Engineer: The target is a bacterial 2Fe-2S iron-sulfur cluster binding domain-containing protein: MTRISYVDAAGDAREVDVRPGLSIADGALFNGVKGIEADCGGCCACATCHVWFDPEWYRRLPPVEELEELMLDHAVDRRETSRLSCQLRVDDALEGLVVHVPQRQYL

The starting binder is a nanobody: QLQLVESGGGLVQAGGSLRLSCTASGSTFKQGWFRQGPGKEREFVASIYVKVGITFYVDSVKGRFTISRDNAKNTLYLQMNSLKSEDTAVYYCAAIVDPAELEYTHWGKGTRVTVSS

Modelled complex:
Amino acid sequence: MTRISYVDAAGDAREVDVRPGLSIADGALFNGVKGIEADCGGCCACATCHVWFDPEWYRRLPPVEELEELMLDHAVDRRETSRLSCQLRVDDALEGLVVHVPQRQYL
Amino acid sequence: QLQLVESGGGLVQAGGSLRLSCTASGSTFKQGWFRQGPGKEREFVASIYVKVGITFYVDSVKGRFTISRDNAKNTLYLQMNSLKSEDTAVYYCAAIVDPAELEYTHWGKGTRVTVSS
Repeated sequence: MTRISYVDAAGDAREVDVRPGLSIADGALFNGVKGIEADCGGCCACATCHVWFDPEWYRRLPPVEELEELMLDHAVDRRETSRLSCQLRVDDALEGLVVHVPQRQYL
Repeated sequence: QLQLVESGGGLVQAGGSLRLSCTASGSTFKQGWFRQGPGKEREFVASIYVKVGITFYVDSVKGRFTISRDNAKNTLYLQMNSLKSEDTAVYYCAAIVDPAELEYTHWGKGTRVTVSS
């Protein structure tokens, strides 16, 4: 299990244990974390699993693939460290990761 | 405007210890320590989320440095143990006030740490 913390716009955190191989979006959905929707079910056809990362964590993440980059253009409040959480698989390297949940996924 | 005032820097022998302090004049969401060594770019050292206490460290200081806060005094600390010459730098306290911000928006003036061999 990998420990992941989801931090909302008010600064409150929900810490969960996520089984390796699941996505960061799966960790949020399966544990009742608010603010990550994943309307498309994680197939990279929407941007409602949009999250931000601290810069110090962002450069440790796998590179953004072309399809994810295209879908990020549709993310509400996109920032330089934006990712689609459904495209990020949990492994031991992510122990202690903090995921910032944007205050909205829709305009 | 938020003010950050560092203290505790100085000259120390390799293998020694120092504790840096940073007092903030207002509320913060996240704070961190950065350092800039001679001829180098400023680099991240450690961070703490003020409310929840989650910490993160750059690999080169894990097990040697401890970031902490005294919330009653609104003071951030960096306990630096087992100091090495490569830890020589100006250390800066930094803060994020708004949870929606990912970049540090407020910076102290820095405190110099020199580790002699």

How does it sit, numbering each chain sequentially rather than by antibody convention?

Analyst: Binder Tyr49, Phe29 and Leu102 gather around target His100, while binder Lys30, Lys51 and Asp59 form salt bridges. However believable they seem, all structures and binding effects here are computed, not measured.

Engineer: Binder Tyr49 hydrogen-bonds to target Asp54 and His100 and rests against Val98 and His100. Would tyrosine 49 to asparagine leave binding unaffected?

Analyst: No, predicted binding drops sharply. No reliable pose emerges, but asparagine is probably too short to replace the ring and its hydroxyl.

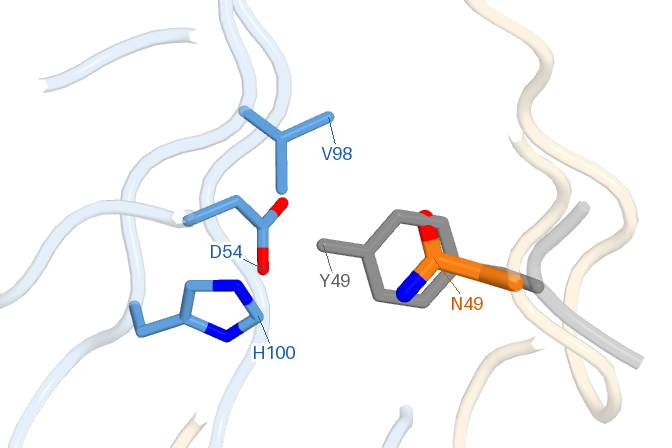
Tyrosine 49 to asparagine, with the old side chain gray, the new one orange, and target Asp54, Val98 and His100 blue. Only one of the repeated predictions is pictured each time, with dashes for its possible hydrogen bonds; the discussion ignores those that don't recur across predictions.

Engineer: Rate phenylalanine 29 to methionine together with phenylalanine 56 to tryptophan. The first ring touches target Val7, Gly11 and His100, the second Glu56, Trp57 and Arg60.

Analyst: Most likely harmful, by the prediction. Met29 only grazes target Ala9 through Gly11, and Trp56 keeps Trp57 and Arg60 but loses Glu56. Binder Lys51 gains contacts with target Ala10 and Gly11, while binder Asp59 loses its salt bridge to Arg60. Either mutation could be responsible.

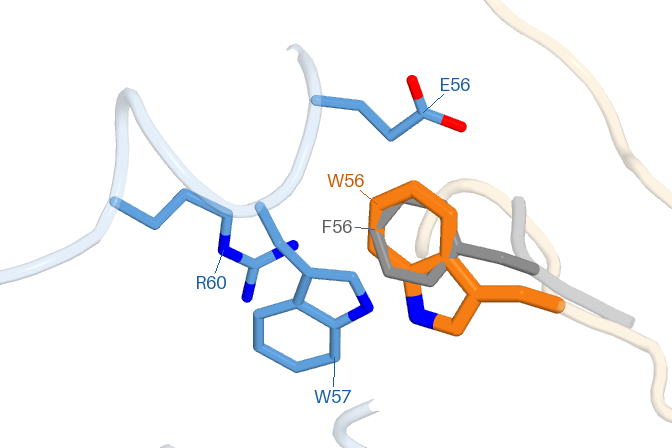
Phenylalanine 56 to tryptophan beside target Glu56, Trp57 and Arg60.

Engineer: Binder Lys51 forms a salt bridge with target Asp12. Does lysine 51 to histidine improve complementarity?

Analyst: No, modelled binding worsens. His51 makes no lasting contact, and binder Phe29 loses target His100. Histidine, shorter and mostly uncharged, probably cannot sustain the bridge.

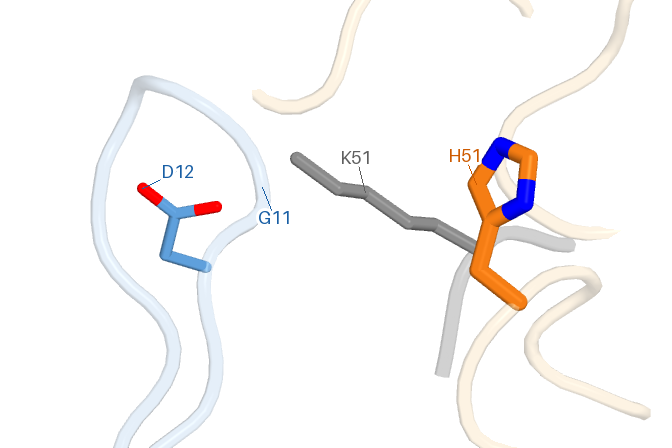
Lysine 51 to histidine near target Gly11 and Asp12.

Engineer: Binder Lys30 pairs with target Asp54 and Glu56, and Tyr49 contacts Asp54, Val98 and His100. Does lysine 30 to histidine plus tyrosine 49 to isoleucine improve or worsen binding?

Analyst: It worsens predicted binding greatly, and the pose is uncertain. Replacing both partners of target Asp54 may be the cause, though their effects can't be separated.

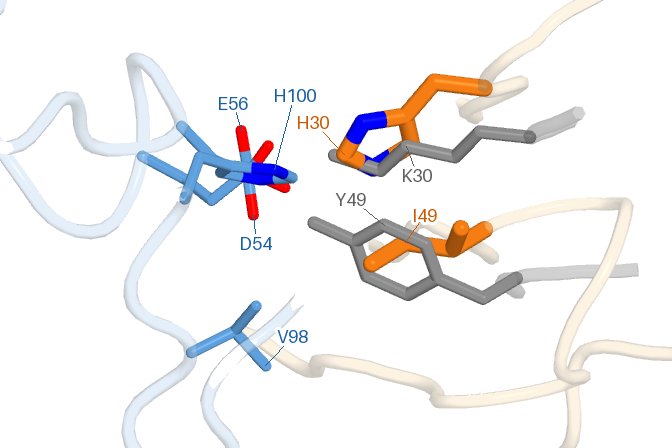
Tyrosine 49 to isoleucine and lysine 30 to histidine, with target Asp54, Glu56, Val98 and His100.

Engineer: Is it true that phenylalanine 29 to tyrosine, at the ring touching target Val7, Gly11 and His100, would leave binding unaffected?

Analyst: No, binding is expected to drop. Without a dependable pose, I can only suggest that the added hydroxyl crowds the site or is buried without a partner.

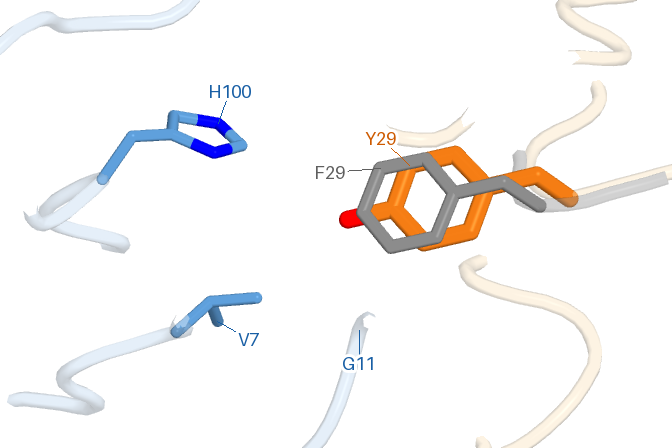
Phenylalanine 29 to tyrosine beside target Val7, Gly11 and His100.

Engineer: How would you rate lysine 30 to phenylalanine, where the lysine pairs with target Asp54 and Glu56?

Analyst: Predicted to be very harmful. The variant can't be placed with confidence, but an uncharged ring presumably offers little to two carboxylates.

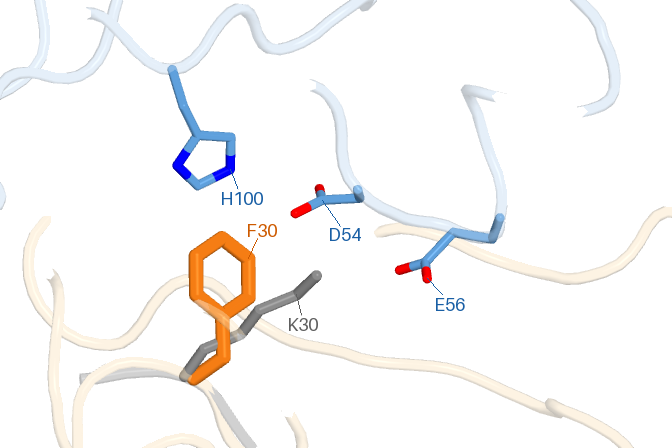
Lysine 30 to phenylalanine, overlaid on the parent pose near target Asp54, Glu56 and His100.

Engineer: Binder Leu102 lies against target Trp52, Arg79 and His100. Does leucine 102 to arginine make a better fit?

Analyst: No, computed binding is far worse, with no trustworthy pose. Arginine probably disrupts the hydrophobic packing and brings a positive charge close to target Arg79.

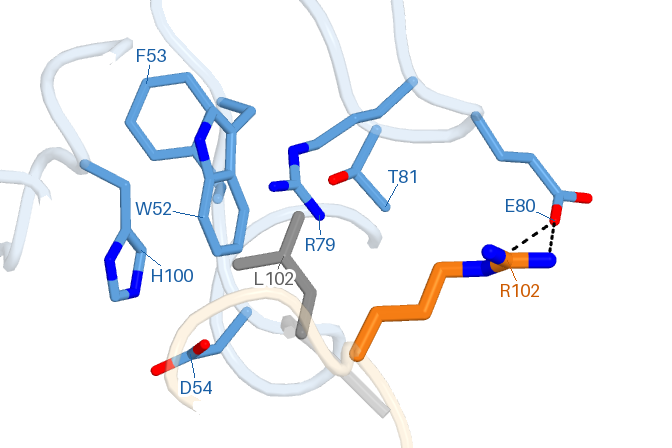
Leucine 102 to arginine among target Trp52, Arg79, Glu80 and His100.

Engineer: Can you tell me whether leucine 102 to lysine, at that same contact, improves or worsens binding?

Analyst: It worsens it severely in the prediction, and the pose is again unresolved. Both results suggest that a long, positive side chain doesn't suit this patch, despite acidic target residues nearby.

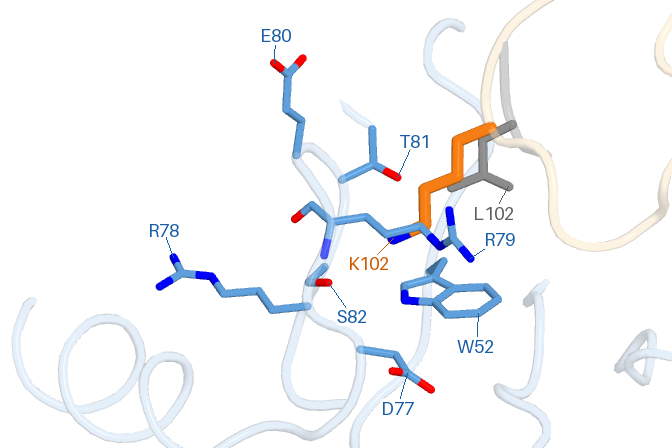
Leucine 102 to lysine, overlaid on the parent pose near target Trp52, Arg79 and Glu80.

Engineer: Binder Ile54 touches target Val98, while binder Glu101 has no stable contact. Would isoleucine 54 to valine with glutamate 101 to aspartate leave binding unchanged?

Analyst: No, predicted binding rises, and both mutations enter the parent sequence. Val54 still touches target Val98, and Asp101 just brushes Arg79. These small differences don't explain the gain or show which mutation matters.

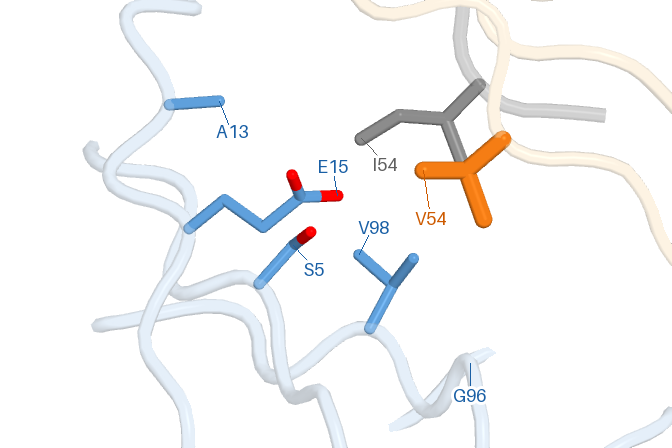
Isoleucine 54 to valine near target Ala13, Gly96 and Val98.

Engineer: Rate serine 47 to lysine on that new parent sequence. The serine only skims target Glu56.

Analyst: Most likely very harmful to modelled binding, and no clear pose emerges. A lysine near acidic residues sounds attractive, but there may be no room for it.

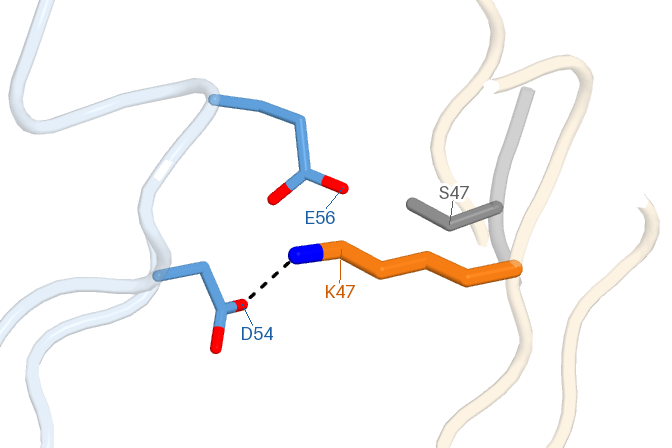
Serine 47 to lysine near target Asp54 and Glu56.

Engineer: Does phenylalanine 56 to leucine improve complementarity where the ring meets target Glu56, Trp57 and Arg60?

Analyst: Yes, predicted binding improves, and the parent sequence takes it on. Leu56 keeps all three contacts, binder Tyr57 gains a backbone hydrogen bond to target Arg60, and binder Val54 reaches target Gly96. The smaller side chain may let its neighbours settle closer.

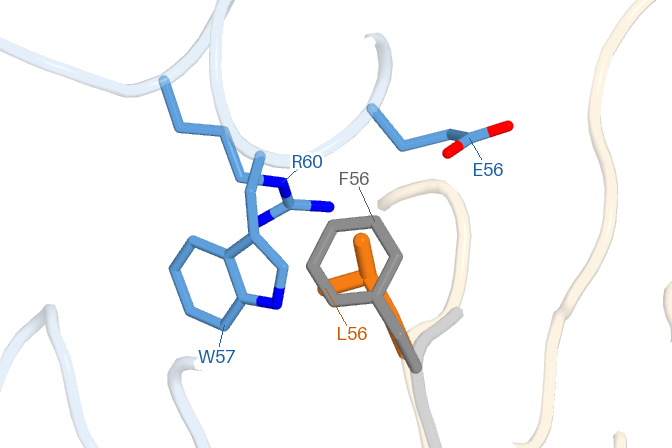
Phenylalanine 56 to leucine beside target Glu56, Trp57 and Arg60.

Engineer: Binder Tyr49 bonds to target Asp54 and His100 and touches Val98, while binder Leu102 meets Trp52, Arg79 and His100. Does tyrosine 49 to phenylalanine with leucine 102 to isoleucine help or hurt?

Analyst: It hurts computed binding badly. Phe49 lies against target Val7, Val98 and His100 but lacks both hydrogen bonds, and Ile102 trades target His100 for Pro55. Binder Val54, Leu56 and Pro99 also lose contacts. I suspect the missing hydroxyl, but this variant doesn't isolate it.

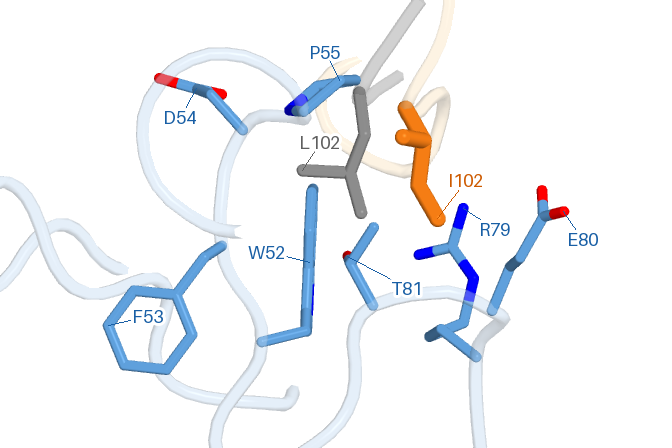
Leucine 102 to isoleucine near target Trp52, Pro55 and Arg79.

Engineer: Binder Val52 rests on target Ala13. Is binding indifferent to valine 52 to phenylalanine?

Analyst: No, it is predicted to rise, so this joins the parent sequence. Phe52 covers target Val7 as well as Ala13. That broader hydrophobic contact apparently outweighs binder Phe29 losing target His100 and binder Val54 losing Gly96.

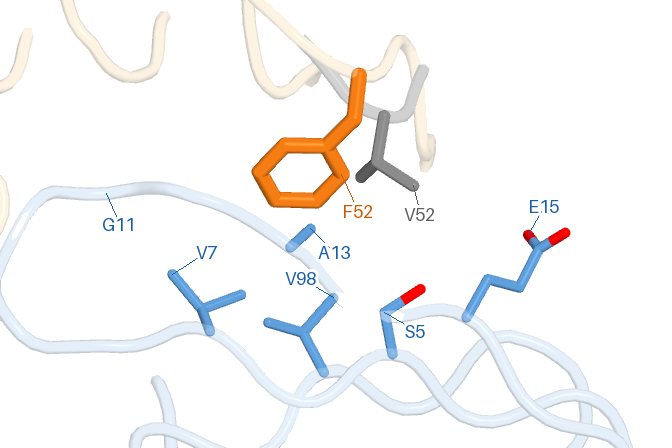
Valine 52 to phenylalanine near target Val7, Ala13 and Val98.

Engineer: Rate tyrosine 49 to arginine, with the tyrosine still engaging target Asp54, Val98 and His100.

Analyst: Very harmful, the prediction suggests, with no settled pose. Arginine could in principle pair with Asp54, but probably can't reproduce the ring's packing and hydrogen-bond geometry.

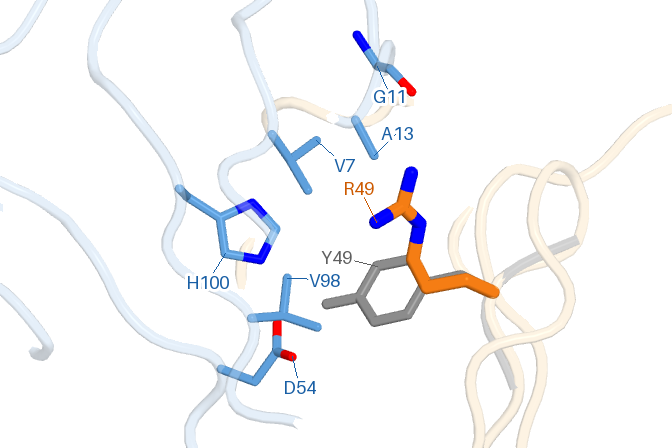
Tyrosine 49 to arginine, overlaid on the parent pose near target Asp54, Val98 and His100.

Engineer: Binder Pro99 sits against target Ala10 and Gly11. Does proline 99 to methionine improve the fit?

Analyst: No, modelled binding is much worse. Met99 adds target Ala9 and binder Tyr104 gains a hydrogen bond to target Glu56, but binder Phe29 loses Val7 and Gly11. Proline's rigidity may hold the binder loop in a shape that supports that ring.

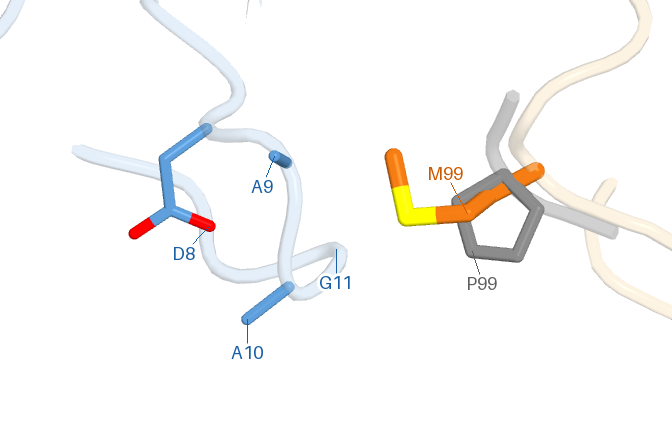
Proline 99 to methionine beside target Ala9, Ala10 and Gly11.

Engineer: Binder Lys30 now forms its salt bridge with target Asp54 alone. Does lysine 30 to glutamate strengthen or weaken binding?

Analyst: It greatly weakens predicted binding. Glu30 puts a negative charge beside Asp54, and the repulsion likely outweighs new packing of binder Phe29 on target His100 and binder Phe52 on Val98.

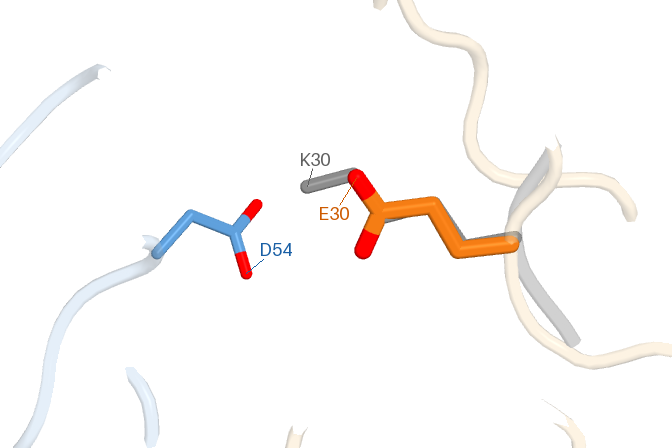
Lysine 30 to glutamate beside target Asp54.

Engineer: Binder Phe52 covers target Val7 and Ala13. Would phenylalanine 52 to tyrosine leave binding as it is?

Analyst: No, computed binding falls steeply. Tyr52 hydrogen-bonds to the backbone of target Gly11 and Ala13 and lies along Gly11 through Ala13, but leaves Val7. The new bonds may not repay the lost hydrophobic contact and the cost of stripping water from the hydroxyl.

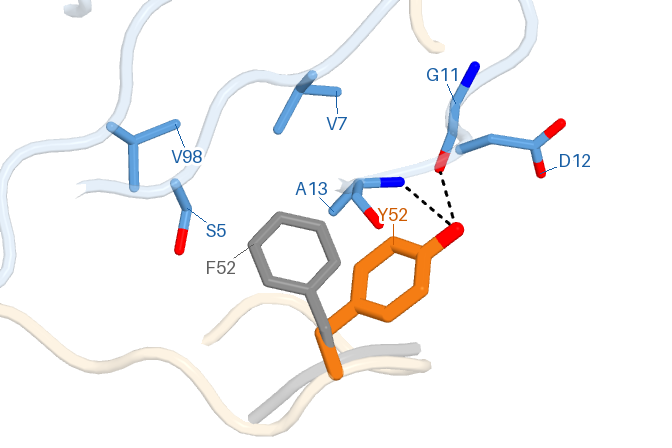
Phenylalanine 52 to tyrosine near target Val7, Gly11, Asp12 and Ala13.

Engineer: How do you rate tyrosine 49 to lysine, given the tyrosine's contacts with target Asp54, Val98 and His100?

Analyst: Expected to be very harmful. There is no reliable pose to inspect, but a flexible, charged chain is probably a poor substitute for a ring that both packs and hydrogen-bonds.

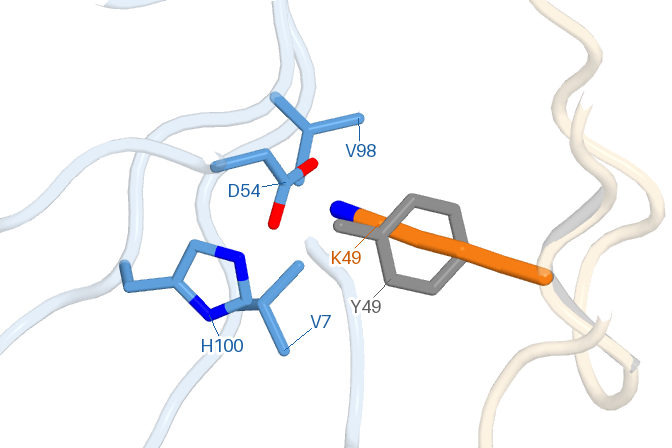
Tyrosine 49 to lysine, overlaid on the parent pose near target Asp54, Val98 and His100.

Engineer: Which variant ranks highest overall?

Analyst: The one combining isoleucine 54 to valine, glutamate 101 to aspartate, phenylalanine 56 to leucine and valine 52 to phenylalanine: QLQLVESGGGLVQAGGSLRLSCTASGSTFKQGWFRQGPGKEREFVASIYVKFGVTLYVDSVKGRFTISRDNAKNTLYLQMNSLKSEDTAVYYCAAIVDPADLEYTHWGKGTRVTVSS

Its predicted binding is far better than the starting design's, and its interface is modelled with confidence.

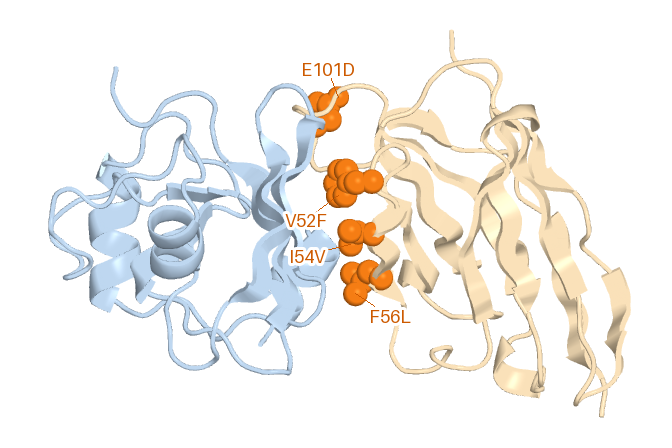
The whole final complex, with the target pale blue, the binder pale orange and side chains that differ from the start as orange spheres.

Engineer: So what does this target want from a binder?

Analyst: The predictions favor tyrosine at binder position 49, bonding to target Asp54 and His100, and lysines at 30 and 51 facing target Asp54 and Asp12. Around these they favor nonpolar side chains of particular sizes: phenylalanines at 29 and 52 over target Val7, leucine at 56 against the helix carrying Trp57, leucine at 102 against Trp52, and proline at 99. Binder Val54 and Asp101 are supported only as a pair.

They argue against replacing binder Tyr49 or Pro99, losing the positive charge at 30 or 51, adding hydroxyls to the rings at 29 and 52, and placing long, positive side chains at 47 or 102.